Biochemist: The target is toluene 4-monooxygenase protein B from Actinomycetes, possibly just one domain of it: MALLPLSAVFEHDFVSLLVAVDDADTVEVVGQKIAHHVVGRRLPASDAPVGIRHNGQVLAREARIGEAGVGPLDHVEAFFDE

The starting antibody Fv, numbered sequentially along each chain, is: VH: EVQLVQSGAEVKKPGASVKVSCKASGYTFTSYAIYWVRQAPGQGLEWIGEIFPKDGDTNFNEKFKSRATLTVDTSTSTAYLELSSLRSEDTAVYYCARYDDSAYWGQGTLVTVSS VL: DIQMTQSPSSLSASVGDRVTITCKASQNIAHLVAWFQQKPGKAPKGLIRSAFTLLSGVPSRFSGSGSGTDFTLTISSLQPEDFATYYCQQYLNEKYTFGQGTKVEIK

Backbone model:
């Protein structure tokens, strides 16, 4: 279990953030951690689950972020998954 | 359409205060932050602070924290910047902005501080 | 405080030229950079967020690149409407600092 810093942006937000996650976190948990900083403050809330894109690819929700090919300071985009 | 309409130009003396308004329309006011930026004549852009209308939480540039107040009135969808203890170097155009994957800016408010 | 140093301060270019503007951050800020365009007498207009992501409605001739400390805005083929002043902005820790600006003028 190791700290994994991410350059994270939520889709439709302007401001990206440096968000620290656990490399053992699932993609779903990472999405929730990013959403915590943005939703209801700079973006409207939604009931939809939060997905993660990395290098243009949507990651599997159950995958562990560190095993999905996401490295330190990589850029990820969170989004409401319709 | 999203619009941010600011109050008119102000002329102030050193030591006074000024309050600039920014009326928002065309979107859910409480779902987006409002940013305040200024630009002195012939100079670059300088961030003052931001306010989150849902709870009134604020985040300031430390340079302005002791003199700037950011508030909102959610019933009128209006944000306010108040700057106190004005100096001649506070002469600038003051902008409000709201961002998403487009950037929306008010038209600017010229505040002139002259002795 | 994090400083953003733009270069050049100004440049002259012709329609059709490739224009490159750089910003250097005083520390590693990952991809936490935006770019703005401003014409005289107008409010700034956002161009790019997260170092490389174009904002909605921004022409594809604009691009951004870089990470860490060195960032670049490129206009691949300058158009008459692109003569303006350009600013980078960092937002690490949700504290915002603009570069001093780069004025792009007609040659």
């Amino acid at each position: 279990m190791a700290l994994l810093p991410l350059s994270a942006v939520f889709e439709h937000d302007f401001v990206s953030l440096l968000v620290a996650v656990d490399d053992a976190d699932t993609v779903e948990v990472v999405g929730q951690k990013i959403a915590h900083h943005v939703v209801g403050r700079r973006l409207p809330a939604s009931d939809a689950p939060v997905g993660i894109r990395h290098n243009g690819q949507v990651l599997a929700r159950e995958a562990r972020i560190g095993e999905a090919g996401v490295g330190p300071l990589d850029h990820v985009e969170a989004f409401f998954d319709e | 359409e999203v619009q941010l309409v600011q109050s008119g130009a102000e002329v102030k003396k050193p030591g006074a205060s000024v309050k600039v308004s920014c009326k928002a329309s065309g979107y859910t006011f409480t779902s987006y932050a409002i940013y305040w930026v200024r630009q002195a004549p012939g100079q670059g852009l300088e961030w003052i602070g931001e306010i989150f209308p849902k709870d009134g939480d604020t985040n300031f540039n430390e340079k302005f924290k002791s003199r700037a107040t950011l508030t909102v009135d959610t019933s009128t969808s209006t944000a306010y910047l108040e700057l106190s203890s004005l100096r001649s170097e506070d002469t600038a155009v003051y902008y409000c902005a709201r961002y998403d994957d487009s950037a929306y800016w008010g038209q600017g408010t010229l505040v002139t501080v002259s002795s | 405080d994090i400083q953003m140093t733009q270069s050049p301060s100004s440049l002259s270019a012709s329609v059709g030229d490739r224009v490159t503007i750089t910003c250097k951050a005083s520390q590693n800020i990952a991809h936490l950079v935006a770019w703005f365009q401003q014409k005289p007498g107008k409010a700034p207009k956002g161009l790019i967020r997260s170092a490389f992501t174009l904002l909605s409605g921004v022409p594809s001739r604009f691009s951004g690149s870089g990470s860490g400390t060195d960032f670049t805005l490129t206009i691949s083929s300058l158009q008459p409407e692109d003569f303006a002043t350009y600013y980078c902005q960092q937002y690490l820790n949700e504290k915002y600092t603009f570069g001093q600006g780069t004025k792009v003028e007609i040659k």

Structural biologist: All structures and binding outcomes here are computed, and none has been measured.

Biochemist: Tell me if heavy p.Phe52Leu + heavy p.Asp55Ser compromises binding.

Structural biologist: Yes, predicted binding is severely compromised. In the parent sequence, both CDR-H2 residues hold target Arg41, the phenylalanine by packing and the aspartate through a salt bridge. The mutant cannot be placed reliably on the target. Removing both a ring and a negative charge may leave that arginine poorly supported.

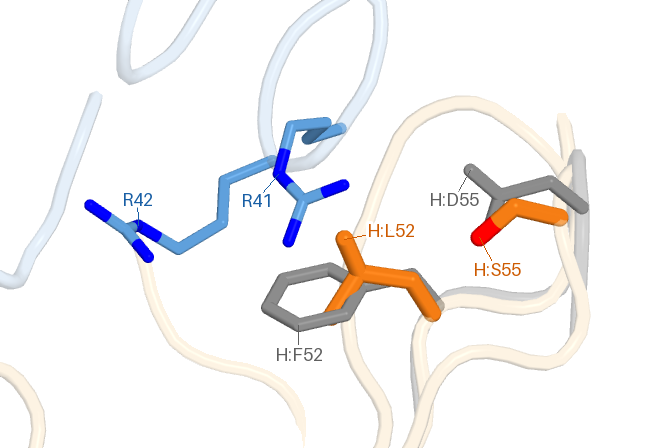
Heavy p.Phe52Leu + heavy p.Asp55Ser, overlaid on the parent's pose near target Arg41 and Arg42, with old side chains gray, new ones orange and target residues blue. Only one of the repeated predictions is pictured each time, with dashes for its possible hydrogen bonds; some don't hold up in repeat predictions, and the text doesn't count them.

Biochemist: Is binding lost with light p.Asn28His?

Structural biologist: No, it's predicted to be preserved. This CDR-L1 position only grazes target Leu73 with either side chain. Light His31 stops packing against target His75, at no evident cost. The parent sequence stays.

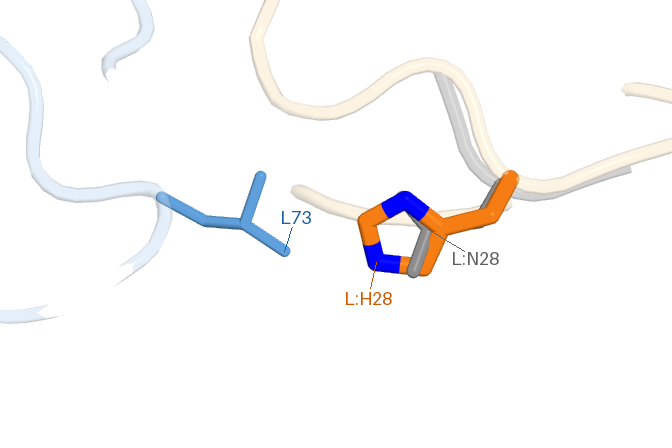
Light p.Asn28His beside target Leu73.

Biochemist: Tell me whether heavy p.Phe52Trp + heavy p.Lys54Leu affects how the antibody binds.

Structural biologist: It seems to: modelled binding weakens sharply, and no dependable pose emerges. Heavy Lys54 hardly reaches target Gly40, whereas heavy Phe52 rests against target Arg41. That makes the bulkier tryptophan the likelier culprit, though the mutations aren't separated.

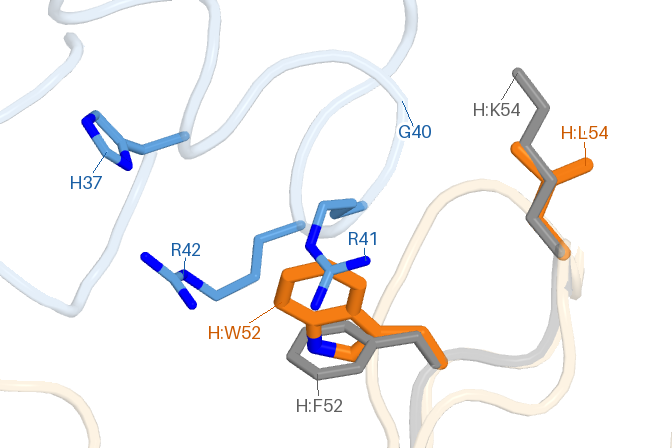
Heavy p.Phe52Trp + heavy p.Lys54Leu, overlaid on the parent's pose near target Gly40, Arg41 and Arg42.

Biochemist: Does heavy p.Phe52Tyr + light p.Leu92Phe impair binding?

Structural biologist: Yes, predicted binding is badly impaired, again without a credible pose. Tyrosine adds a hydroxyl to the ring beside target Arg41, while phenylalanine enlarges a CDR-L3 side chain that packs against target Leu18. Either could disturb a close fit.

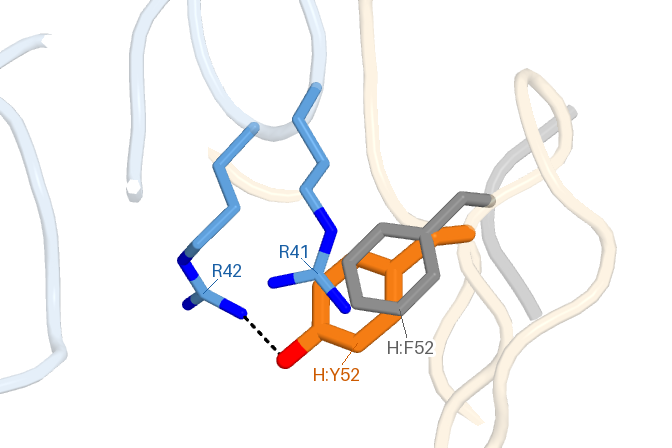
Heavy p.Phe52Tyr near target Arg41 and Arg42.

Biochemist: True or false: heavy p.Tyr99Leu + light p.Tyr96Trp would boost affinity.

Structural biologist: True, predicted affinity goes up, and this becomes the parent sequence. Leucine in CDR-H3 keeps the tyrosine's hydrophobic contact with target Phe14, while the CDR-L3 tryptophan makes no consistent contact where tyrosine touched target Val15.

The bigger change is indirect. Light Glu94 lets go of target Leu17 and Arg42, and that arginine gains a salt bridge to heavy Glu50 and a hydrogen bond to heavy Tyr35. Heavy Tyr32 also picks up target Leu43. This rearrangement may explain the gain, but neither mutation can be credited alone.

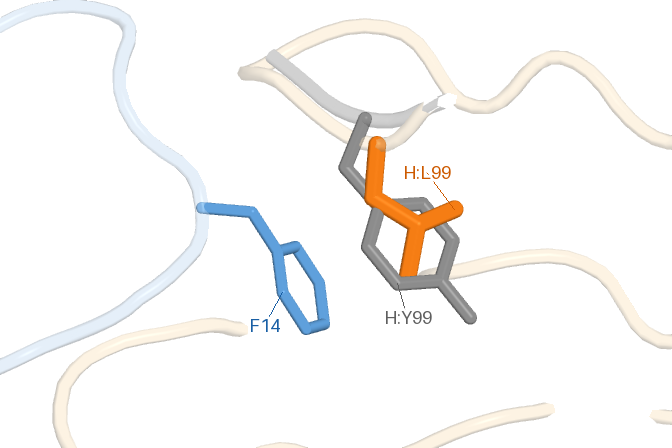
Heavy p.Tyr99Leu beside target Phe14.

Biochemist: Is the light p.His31Trp mutant a weaker or stronger partner?

Structural biologist: Apparently neither, in the predictions, so it isn't kept. Histidine hydrogen-bonds to target Ser7 and packs against it and target His75. Tryptophan gives up the serine but lies against target Asp74 and His75, so the exchange may simply balance.

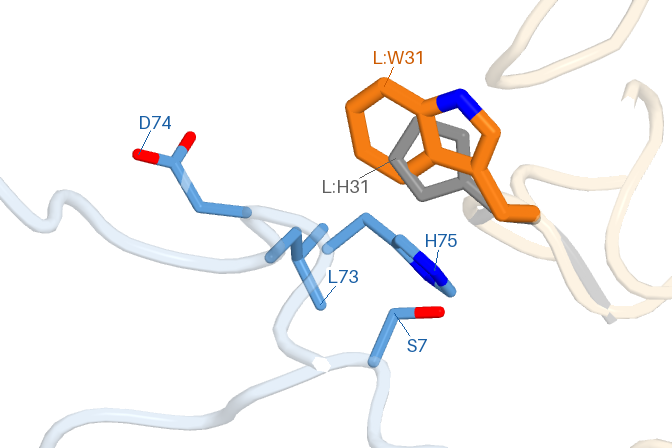
Light p.His31Trp among target Ser7, Leu73, Asp74 and His75.

Biochemist: Tell me if heavy p.Glu50Asp + heavy p.Asp100Phe compromises binding.

Structural biologist: Yes, computed binding suffers heavily, and the pose becomes uncertain. Aspartate keeps heavy Glu50's charge but is one carbon shorter, perhaps too short to bridge to target Arg42. Phenylalanine may also crowd the target loop from His12 to Phe14, which heavy Asp100 only brushes.

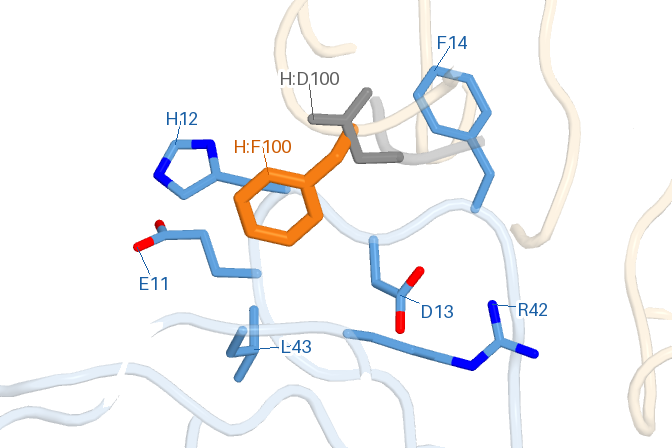
Heavy p.Asp100Phe near target His12, Asp13, Phe14 and Arg42.

Biochemist: Is binding lost with heavy p.Glu50Tyr + light p.His31Thr?

Structural biologist: Yes, in part: predicted binding declines. The tyrosine packs against target Val15 but cannot replace the salt bridge to target Arg42, which also loses its hydrogen bond to heavy Tyr35. The small threonine gives up target Ser7 and scarcely reaches target His75. Heavy Asp101 loses its backbone hydrogen bond to target His12 too. Some new packing appears elsewhere, apparently too little to compensate.

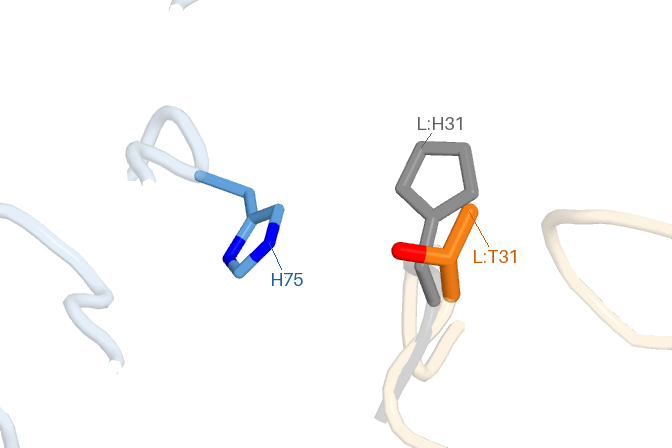
Light p.His31Thr near target His75, with the parent overlaid on the mutant's pose.

Biochemist: Tell me whether heavy p.Tyr32Leu + heavy p.Phe52Tyr affects binding.

Structural biologist: It seems to: predicted binding falls steeply, with no trustworthy pose. In the parent sequence, heavy Tyr32 in CDR-H1 packs against target Leu43 and Pro44, and heavy Phe52 against target Arg41 and Arg42. Both supports for one loop change together. Tyrosine at heavy 52 has now fared poorly with different partners, which casts suspicion on it.

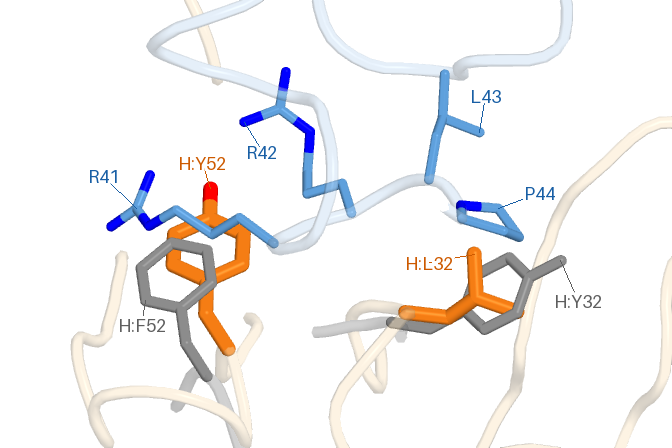
Heavy p.Tyr32Leu + heavy p.Phe52Tyr along target Arg41, Arg42, Leu43 and Pro44.

Biochemist: Does heavy p.Phe52Arg + light p.Asn28Tyr impair binding?

Structural biologist: Yes, greatly in the model, which finds no convincing placement. Light 28 lies at the fringe, by target Leu73, and tolerated histidine. The stronger suspect is the arginine, which puts positive charge where a neutral ring lay against target Arg41 and Arg42.

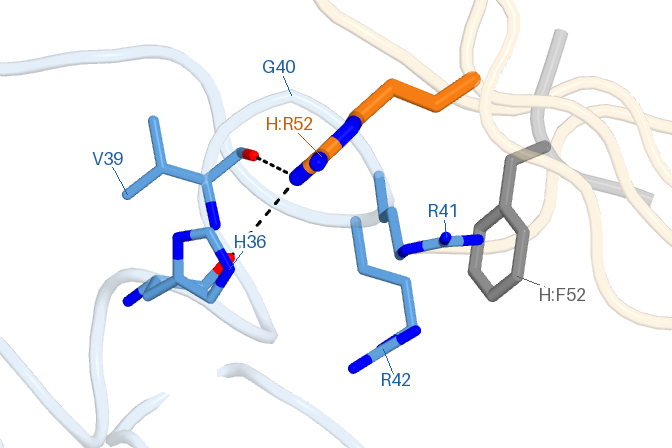
Heavy p.Phe52Arg near target Gly40, Arg41 and Arg42.

Biochemist: True or false: heavy p.Tyr32Met + light p.Ala30Val would boost affinity.

Structural biologist: False; predicted affinity goes down. Methionine keeps the tyrosine's contacts with target Leu43 and Pro44 and adds target Arg42. Valine packs against target Leu18 and Leu73, where alanine only skimmed target Ser7 and Leu18. Light His31 does lose target His75, but the contacts don't clearly explain the decline.

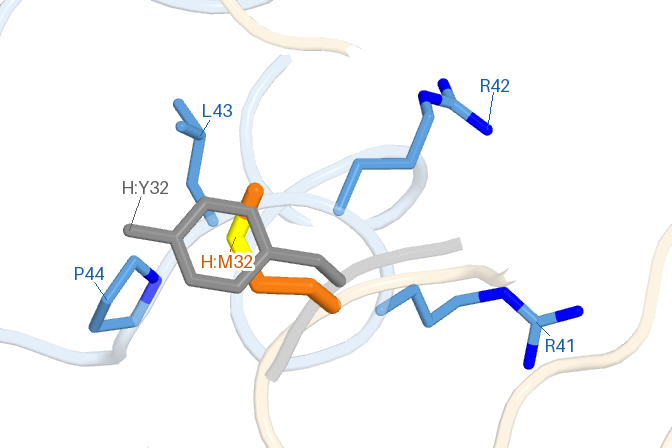
Heavy p.Tyr32Met beside target Arg42, Leu43 and Pro44.

Biochemist: Is the heavy p.Ser31Arg mutant a weaker or stronger partner?

Structural biologist: Much weaker, the prediction suggests. This CDR-H1 serine packs against target Pro44 and makes a backbone-to-backbone hydrogen bond with target Leu43. Arginine keeps only the packing. Target Arg42 also leaves heavy Glu50 and Tyr35 and returns to light Glu94. A long, positive side chain may unsettle this already basic loop.

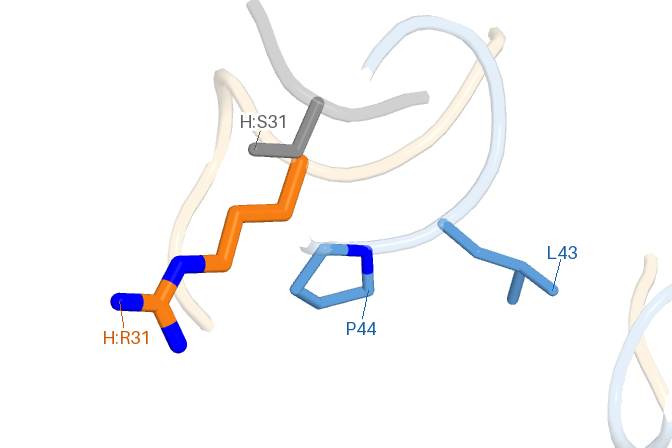
Heavy p.Ser31Arg beside target Leu43 and Pro44.

Biochemist: Tell me if heavy p.Ser31Arg + light p.His31Asp compromises binding.

Structural biologist: Yes, predicted binding is far weaker. Aspartate keeps a hydrogen bond to target Ser7 but loses the histidine's packing there and on target His75. This time the arginine retains the backbone bond to target Leu43, so losing that bond is unlikely to be the whole explanation. What both heavy Arg31 mutants share is target Arg42 switching from heavy Glu50 and Tyr35 to light Glu94.

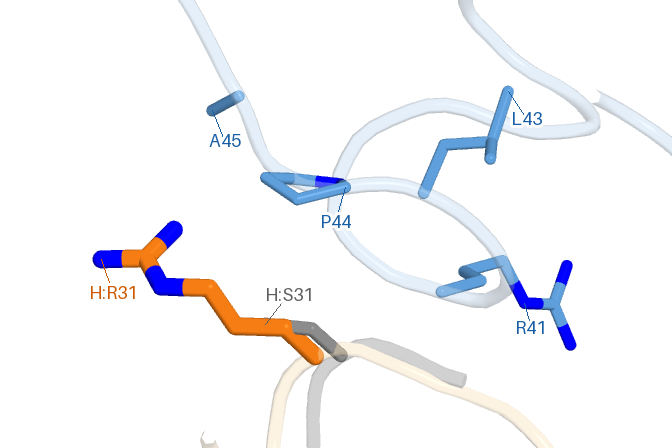
Heavy p.Ser31Arg near target Arg41, Leu43, Pro44 and Ala45.

Biochemist: Is binding lost with light p.Tyr91Phe?

Structural biologist: No, the model has binding gaining strength, and this becomes the parent sequence. The CDR-L3 tyrosine packs against target Val15 and Arg42 and hydrogen-bonds to the arginine. Phenylalanine gives up the arginine and packs against target Phe14 and Val15. Only a hydroxyl is removed, so a wholly nonpolar ring probably suits that hydrophobic pair better.

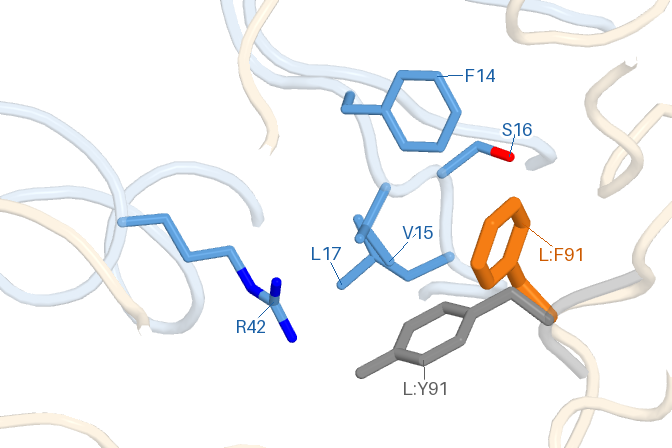
Light p.Tyr91Phe near target Phe14, Val15, Ser16 and Arg42.

Biochemist: Tell me whether heavy p.Asp100Thr + light p.His31Tyr affects binding.

Structural biologist: It seems to: predicted binding improves, and both mutations enter the parent sequence. Tyrosine keeps the histidine's packing against target Ser7 and His75, with the hydrogen bond to the serine now involving backbone. Light Ala30 gains target Leu73, while light Ser50 loses target His75. Threonine, like the aspartate, only skirts target His12 to Phe14, and now Leu43 as well, but it removes a negative charge near target Asp13. Either mutation could be responsible.

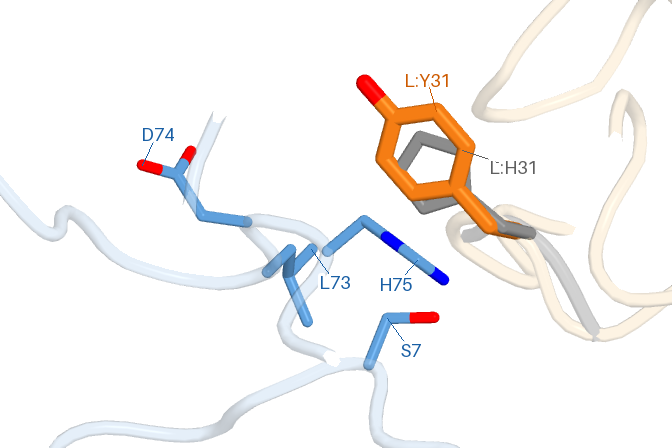
Light p.His31Tyr among target Ser7, Leu73, Asp74 and His75.

Biochemist: Does heavy p.Leu99Phe + light p.Tyr31His impair binding?

Structural biologist: Yes, computed binding is impaired, so the parent sequence stays. Phenylalanine packs against target Phe14 as leucine does. Histidine still contacts target Ser7 and His75, but light Ala30 loses target Leu73. The result fits a preference for leucine at heavy 99, tyrosine at light 31, or both.

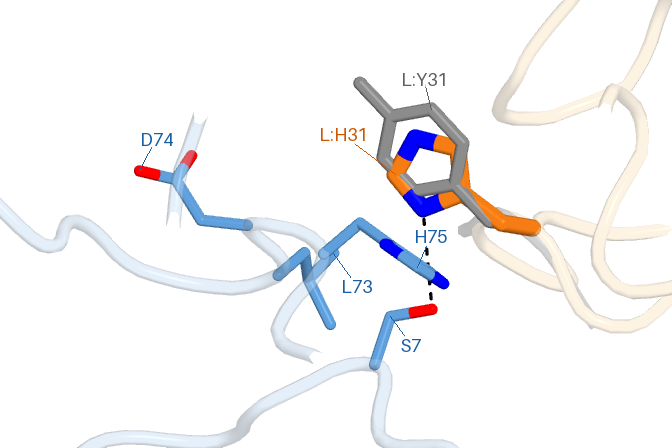
Light p.Tyr31His among target Ser7, Leu73, Asp74 and His75.

Biochemist: Which design comes out best overall?

Structural biologist: The one carrying heavy p.Tyr99Leu + heavy p.Asp100Thr + light p.His31Tyr + light p.Tyr91Phe + light p.Tyr96Trp. It is predicted to bind far better than the starting antibody, with a confidently modelled interface.

Its sequence is: VH: EVQLVQSGAEVKKPGASVKVSCKASGYTFTSYAIYWVRQAPGQGLEWIGEIFPKDGDTNFNEKFKSRATLTVDTSTSTAYLELSSLRSEDTAVYYCARLTDSAYWGQGTLVTVSS VL: DIQMTQSPSSLSASVGDRVTITCKASQNIAYLVAWFQQKPGKAPKGLIRSAFTLLSGVPSRFSGSGSGTDFTLTISSLQPEDFATYYCQQFLNEKWTFGQGTKVEIK

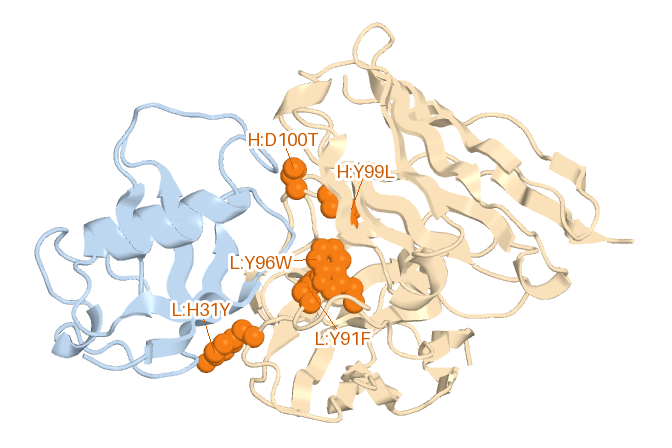
The final complex, with the target pale blue, the antibody pale orange and side chains that differ from the start as orange spheres.

Biochemist: What does this target want from a binder?

Structural biologist: The predictions favor a hydrophobic enclosure for target Phe14 and Val15. Heavy Leu99 and light Ala34, Phe36, Leu55 and Phe91 surround the phenylalanine, while light Phe91, light Trp96 and heavy Tyr35 meet the valine in the final model. Polar contacts flank them: heavy Asp101 hydrogen-bonds to target His12, and light Arg49 binds the backbone of target Asp13 and pairs with target Glu77.

For the target's basic loop, they favor acids and rings. Heavy Asp57 pairs with target Arg41, heavy Glu50 and Tyr35 hold target Arg42, and heavy Phe52 lies against both arginines. Small heavy Ser31 and aromatic heavy Tyr32 cover target Leu43 and Pro44. On the target's strands, an aromatic residue at light 31, tyrosine in the best design, spans Ser7 and His75, while light Leu32 and Leu92 pack against Leu18.

The clearest things to avoid are arginine at heavy 31 and a ring hydroxyl at light 91. Replacing heavy Phe52, Glu50 or Tyr32 also looks risky, though each was only changed alongside another mutation. The predictions favor keeping target Arg42 with its heavy-chain partners and making the ring beside target Phe14 and Val15 nonpolar; extra packing at the edges is no guarantee of a gain.